Client: The target is the DUF6673 domain-containing protein from Clostridium.

Target sequence: MIKINGVEFEFDPFDADEVEKGEKELEKVARKLENPPKNLKSKSESIRYTVKCVGDFLNAVLGEDAAEKVFKGKANFRIAMKAFIEMKEEMVKQDIELEKYMENKLGKYSPNRLERRKNNFNKNKRR

Starting minibinder: DDDDDEEIIQQAALQFAIAVFLKLADGEDPEEILKKALSAFEKKLAEYAKDHGVSLEKLVDYVVEFFYEVIDDD

This is the structural model for those sequences.
Amino acid sequence: MIKINGVEFEFDPFDADEVEKGEKELEKVARKLENPPKNLKSKSESIRYTVKCVGDFLNAVLGEDAAEKVFKGKANFRIAMKAFIEMKEEMVKQDIELEKYMENKLGKYSPNRLERRKNNFNKNKRR
Amino acid sequence: DDDDDEEIIQQAALQFAIAVFLKLADGEDPEEILKKALSAFEKKLAEYAKDHGVSLEKLVDYVVEFFYEVIDDD
């Protein structure tokens, strides 16, 4: 479960199909945001375009109703960019957790560099 | 006319702010990303301001404002 603008969605960053789709959709939305239509002539039009792009991204990755749930009917730049940033973070969050898990597990079986040099323990295990 | 200049500056600043957010990476300090992005965009910001006859200082100020509008929770 992940949270985007306080709304819970199912997303599994260890599922190959979900990760592949998420990465493809992230690239697509990034290109759209980097290359907006040249006929956008106001801040308001740029905001609406940005909201549309992020909304499409969320719907493609999290399900057809995701944008509706996240934006709650508001074409809001703050909501759009927060949602975009939060989704990017969630897509890589499990890689970070896996790295932390592997560091702790390997520290038990293969002392870290600090332990070998200074006879210090690896990551802090105090509670 | 001043209203038109403000719309142009704000629209451009919005696009530069989006470019900053596209550069955000996991676990990095948002303020450090902003500083890096503004440094990387320095030439583009100056060229945009020159080409459109708008204040570079105003353009940068709006980029920073839009950035903090998003990252501030309070």

Consultant: All structures and outcomes here are computed predictions, with no experimental check.

Client: Does Q15->E, in the binder's first helix, improve binding?

Consultant: No, it is a large predicted regression. Q15 rests against the target's P36, whereas the mutant cannot be placed reliably on the target. Glutamate is nearly the same shape, so its negative charge is the likely problem.

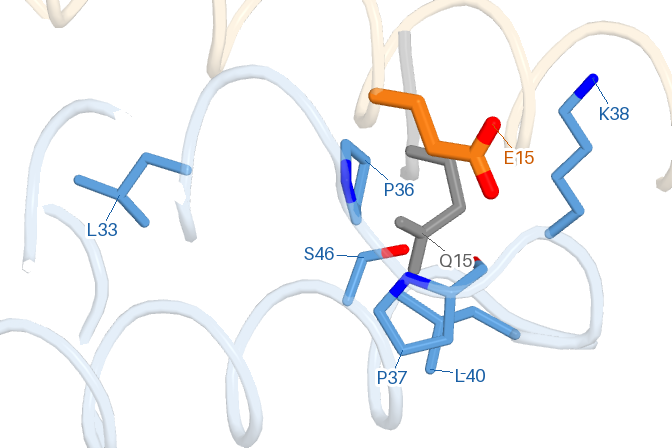
Q15->E near target P36 and S46, with the old side chain gray, the new one orange and target residues blue. Only one of the repeated predictions is pictured each time, with dashes for its possible hydrogen bonds; the text counts only contacts that most of the models share.

Client: Is Q15->K worth pursuing?

Consultant: No, it is predicted to bind worse. Lysine only grazes the target's P36, and the binder's L14 loses target S46. With both charges faring poorly, this site seems to prefer a neutral side chain.

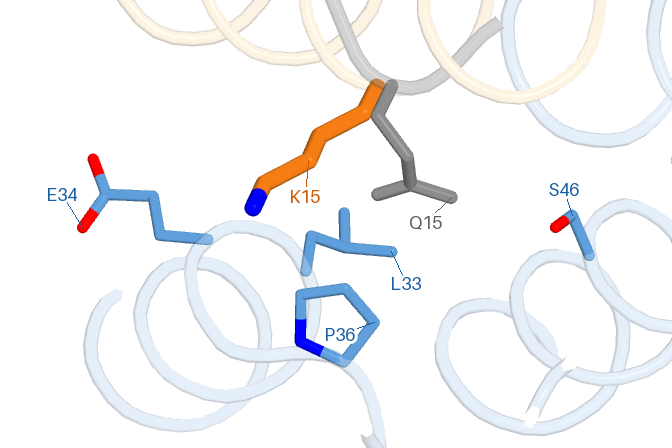
Q15->K near target L33, E34, P36 and S46.

Client: True or false: E69->W, in the third helix, would favor binding.

Consultant: False; it is expected to disfavor binding. Tryptophan keeps the backbone hydrogen bond to target R78 and also leans against that residue. However, binder L14, F21 and F66 lose target S46, F77 and K43, respectively, so the bulky ring may unsettle the wider fit.

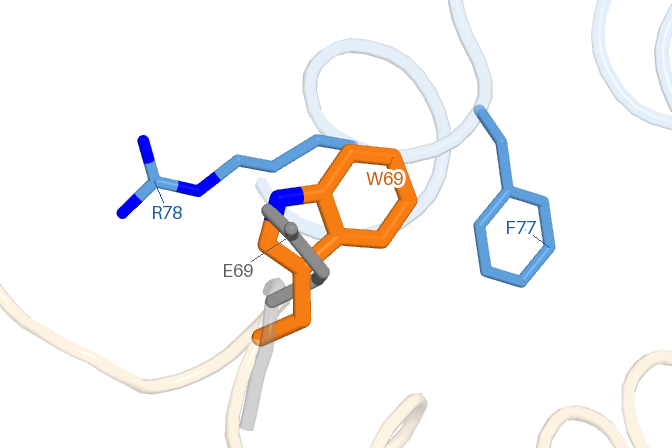
E69->W beside target F77 and R78.

Client: Is F21->L, in the first helix, an improvement?

Consultant: Yes, a predicted improvement, and it becomes the baseline. Phenylalanine touches the target's hydrophobic F77, M81 and I85; leucine keeps only M81. Yet binder I18 now reaches M81, and Q15 and V70 gain hydrogen bonds to target S46 and K82. A smaller hydrophobic side chain may let its neighbors settle closer.

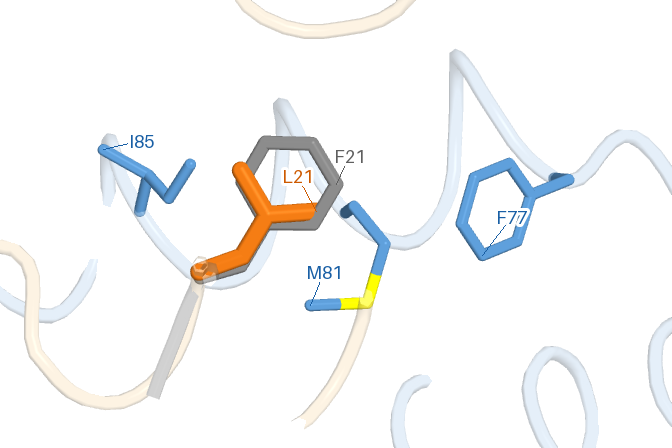
F21->L beside target F77, M81 and I85.

Client: Is D73->S, in the loop after the third helix, worth pursuing?

Consultant: Not for binding, which is predicted to stay about the same. Aspartate's salt bridge to target K82 gives way to faint contact with R78 and K82, suggesting the charge pair adds little. The baseline stays.

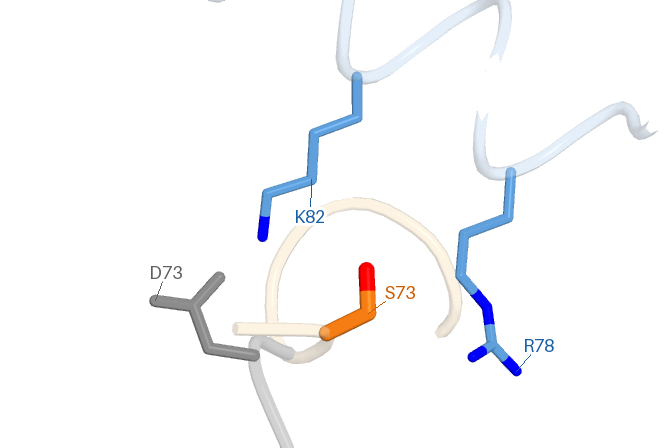
D73->S near target R78 and K82.

Client: True or false: Q15->E would favor binding now that L21 is in place.

Consultant: False; the modelled result is again far worse. Here Q15 both touches target P36 and hydrogen-bonds to S46, while the mutant has no dependable binding position. Unlike glutamine, a charged glutamate cannot donate a side-chain hydrogen bond, which may contribute.

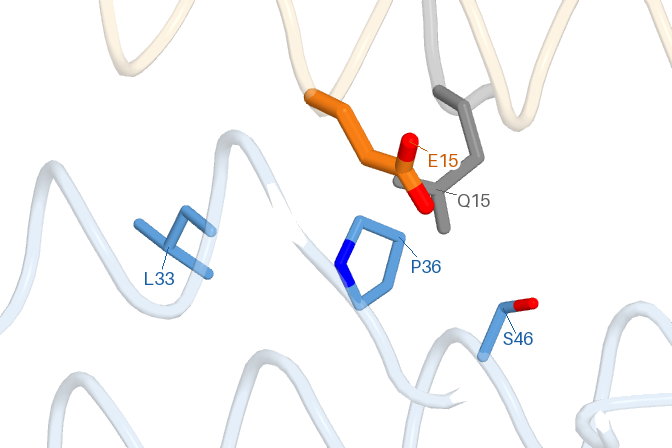
Q15->E near target L33, P36 and S46.

Client: Does I18->S/L24->N improve binding?

Consultant: No, it is a large predicted regression. In the first helix, serine keeps isoleucine's contacts with target F77 and M81 but trades T50 for L33. In the following loop, asparagine keeps the backbone hydrogen bond to target K88 but loses I85. Both put polar groups by greasy surface, a plausible cost that I cannot assign to either alone.

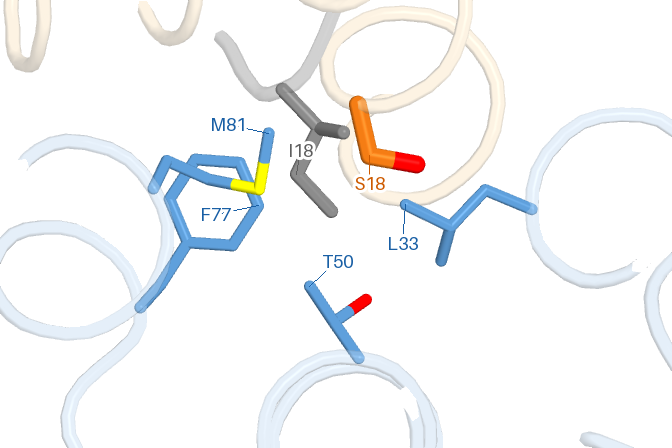
I18->S among target L33, T50, F77 and M81.

Client: Is L24->V/E69->A worth pursuing?

Consultant: Yes, it is predicted to bind better, and both substitutions join the baseline. Valine loses target I85 but retains the backbone bond to K88. Alanine retains its backbone bond to target R78 and now nestles against it, while binder D73 loses its salt bridge. The contacts don't clearly explain the gain or show which substitution supplies it.

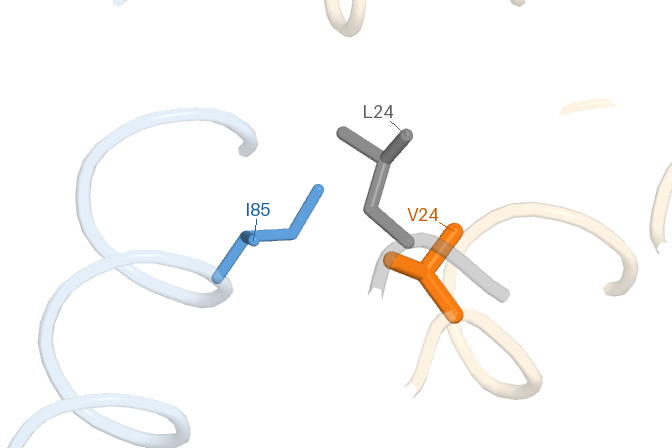
L24->V beside target I85.

Client: True or false: Q15->E/K23->Q, both in the first helix, would favor binding.

Consultant: False; it is expected to be far worse. In the baseline, Q15 lies against target P36 and K23 only brushes target K88. No trustworthy complex emerges for the mutant. That echoes Q15->E alone and says little about K23->Q.

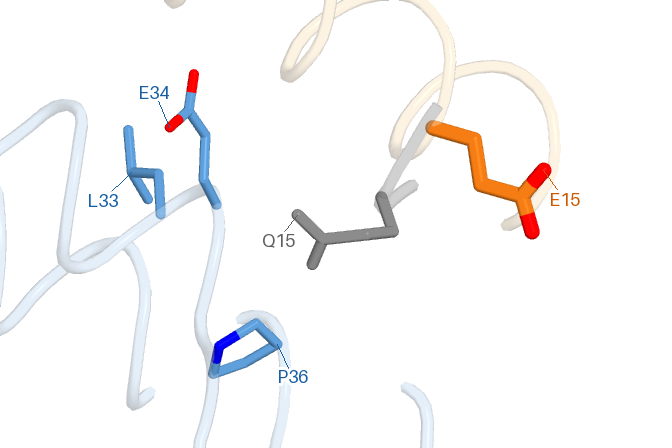
Q15->E near target L33, E34 and P36.

Client: Is L14->V, in the first helix, an improvement?

Consultant: No, a predicted regression. Leucine reaches target S46, I47 and F77, while the shorter valine touches K43 and F77. Binder Q11 also loses its hydrogen bond to the backbone of target L40. Leucine's reach appears necessary to fill this spot.

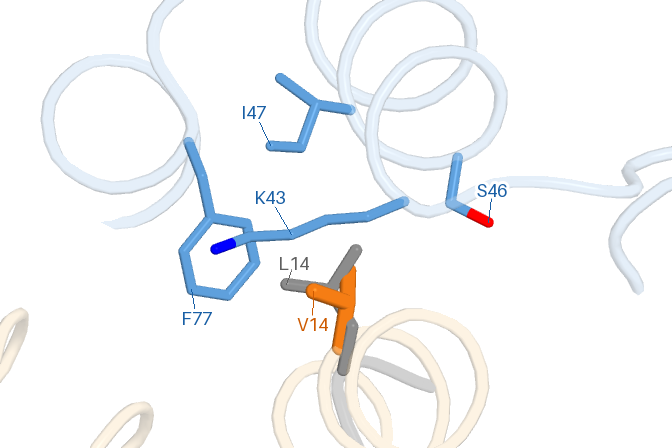
L14->V among target K43, S46, I47 and F77.

Client: Is L22->M/F66->W worth pursuing?

Consultant: No, it is predicted to bind far worse. Methionine, in the first helix, preserves leucine's contacts with target A30, L33, E34, F84 and K88. Tryptophan, in the third, presses on target K43 and F77, which phenylalanine only skims. Meanwhile, binder Q10 loses its hydrogen bond to K43, and L14 loses target I47. Crowding by tryptophan is plausible, but its effect isn't isolated.

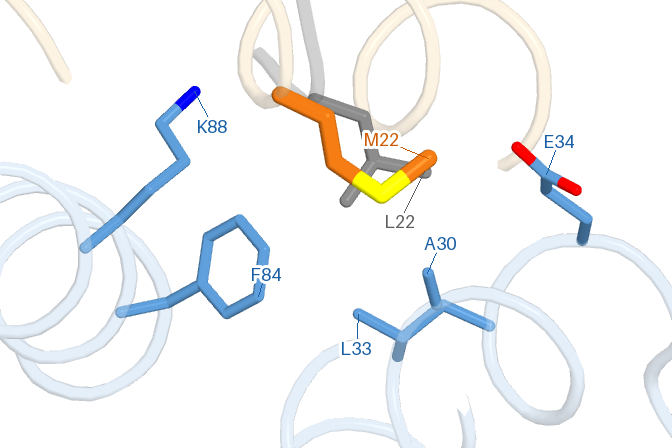
L22->M among target A30, L33, E34, F84 and K88.

Client: True or false: Q11->M/L22->A would favor binding.

Consultant: False; it is expected to be far worse, with no credible bound arrangement. In the first helix, Q11 hydrogen-bonds to target S46 and the backbone of L40 and S42, which methionine's side chain cannot replicate. Alanine lacks L22's reach toward target L33 and F84. Either loss could be responsible.

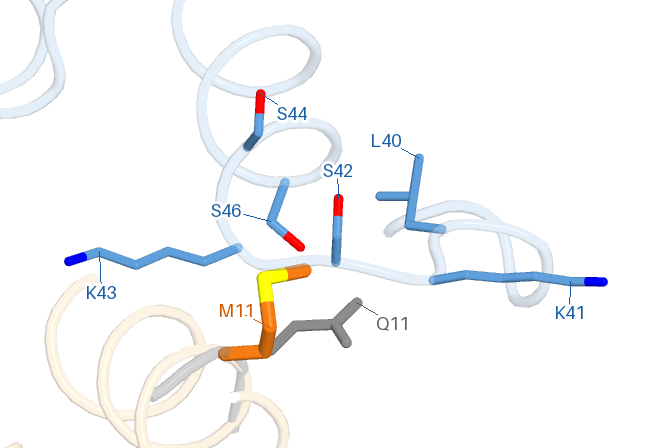
Q11->M near target L40 through S44 and S46, with the mutant laid onto the earlier design's pose.

Client: Does D73->S improve binding on the current baseline?

Consultant: No; predicted binding is neither better nor worse, so the baseline stays. Aspartate now has no consistent partner, and serine merely grazes target R78 and K82. Binder I71 gains a backbone hydrogen bond to K82 as A69 loses its bond to R78, possibly an even trade.

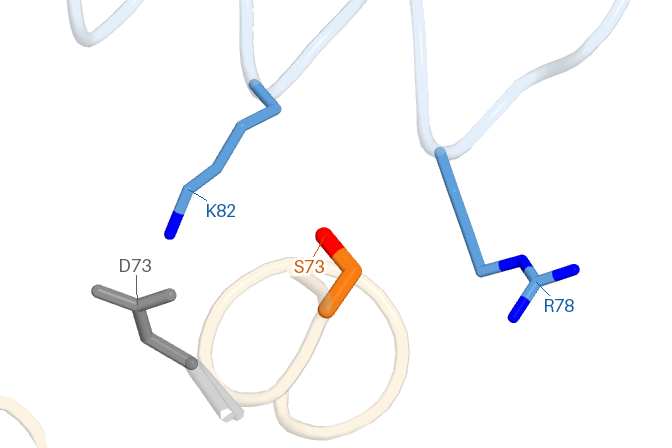
D73->S near target R78 and K82, with the old binder laid onto the new pose.

Client: Is I18->A worth pursuing?

Consultant: Not for binding; the prediction is essentially unchanged, and the baseline keeps isoleucine. Alanine gives up target L33 and T50 but holds F77 and M81. Bulk seems dispensable here, so size alone probably doesn't explain the I18->S/L24->N result.

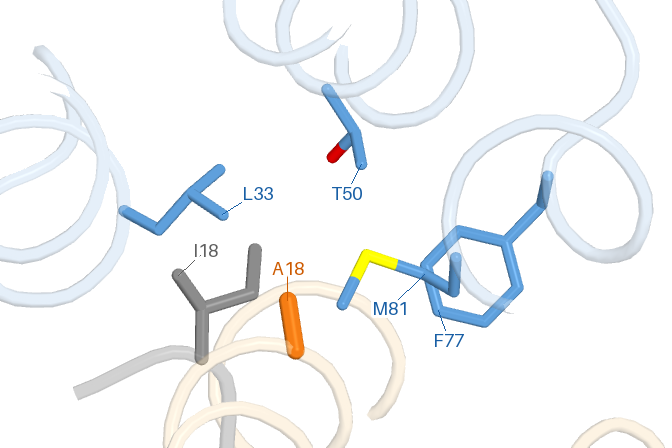
I18->A among target L33, T50, F77 and M81.

Client: True or false: D26->P/D73->S would favor binding.

Consultant: True, as modelled, and both enter the baseline. In the loop after the first helix, D26 touches target I96 but sits near the like-charged E89. Proline removes that charge and rests against target E89 and V92. Serine gains a backbone hydrogen bond to target K82. Since D73->S alone changes little, relief of repulsion is a likely explanation, though the substitutions may cooperate.

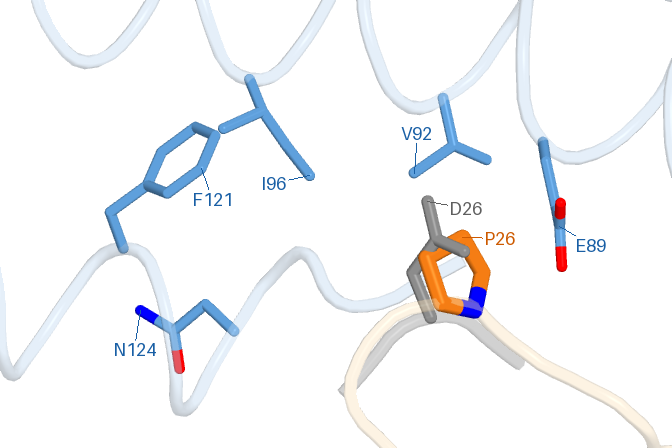
D26->P with target E89, V92 and I96.

Client: Is Q10->F, in the first helix, an improvement?

Consultant: No, a large predicted regression. Phenylalanine still touches target K43 but cannot make glutamine's hydrogen bond to it, and binder V24 loses target I85. That lysine seems to need a polar partner.

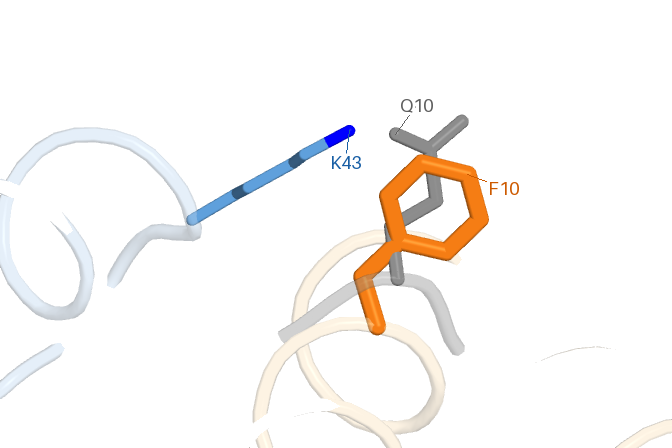
Q10->F beside target K43.

Client: Which design comes out best overall?

Consultant: The one carrying F21->L/L24->V/D26->P/E69->A/D73->S. It is predicted to bind far better than the start, with a confidently modelled interface.

Final sequence: DDDDDEEIIQQAALQFAIAVLLKVAPGEDPEEILKKALSAFEKKLAEYAKDHGVSLEKLVDYVVEFFYAVIDSD

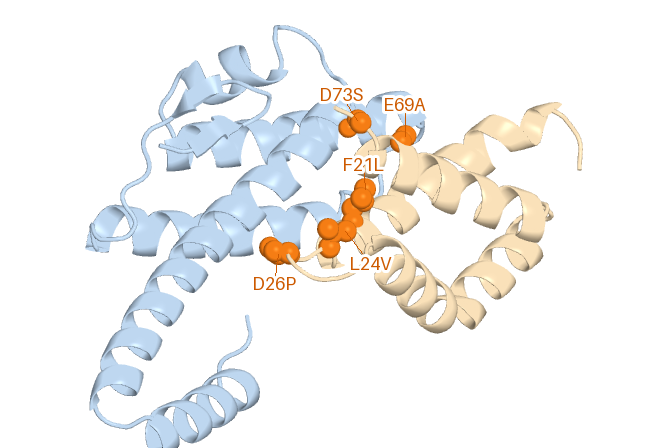
The final complex, with the target pale blue, the binder pale orange and side chains that differ from the start as orange spheres.

Client: What does this target want from a binder?

Consultant: The predictions favor a first helix that is polar early and hydrophobic later. Binder Q10 and Q11 supply hydrogen bonds to the target's L40 to S46 stretch, and neutral Q15 sits against target P36. Leucines at binder positions 14, 21 and 22 cover the greasy surface formed by target L33, I47, F77, M81 and F84, while position 18 accepts isoleucine or alanine.

Beyond that helix, they favor compact, uncharged side chains: binder V24 by target I85, P26 by E89 and V92, and A69 and V70 by R78. A salt bridge from position 73 looks optional.

They disfavor charge at binder position 15, especially glutamate, phenylalanine at 10 or 21, valine at 14 and tryptophan at 69. On evidence from paired substitutions only, they also caution against polar residues at 18 and 24, an acid at 26, tryptophan at 66 and replacing Q11 or L22.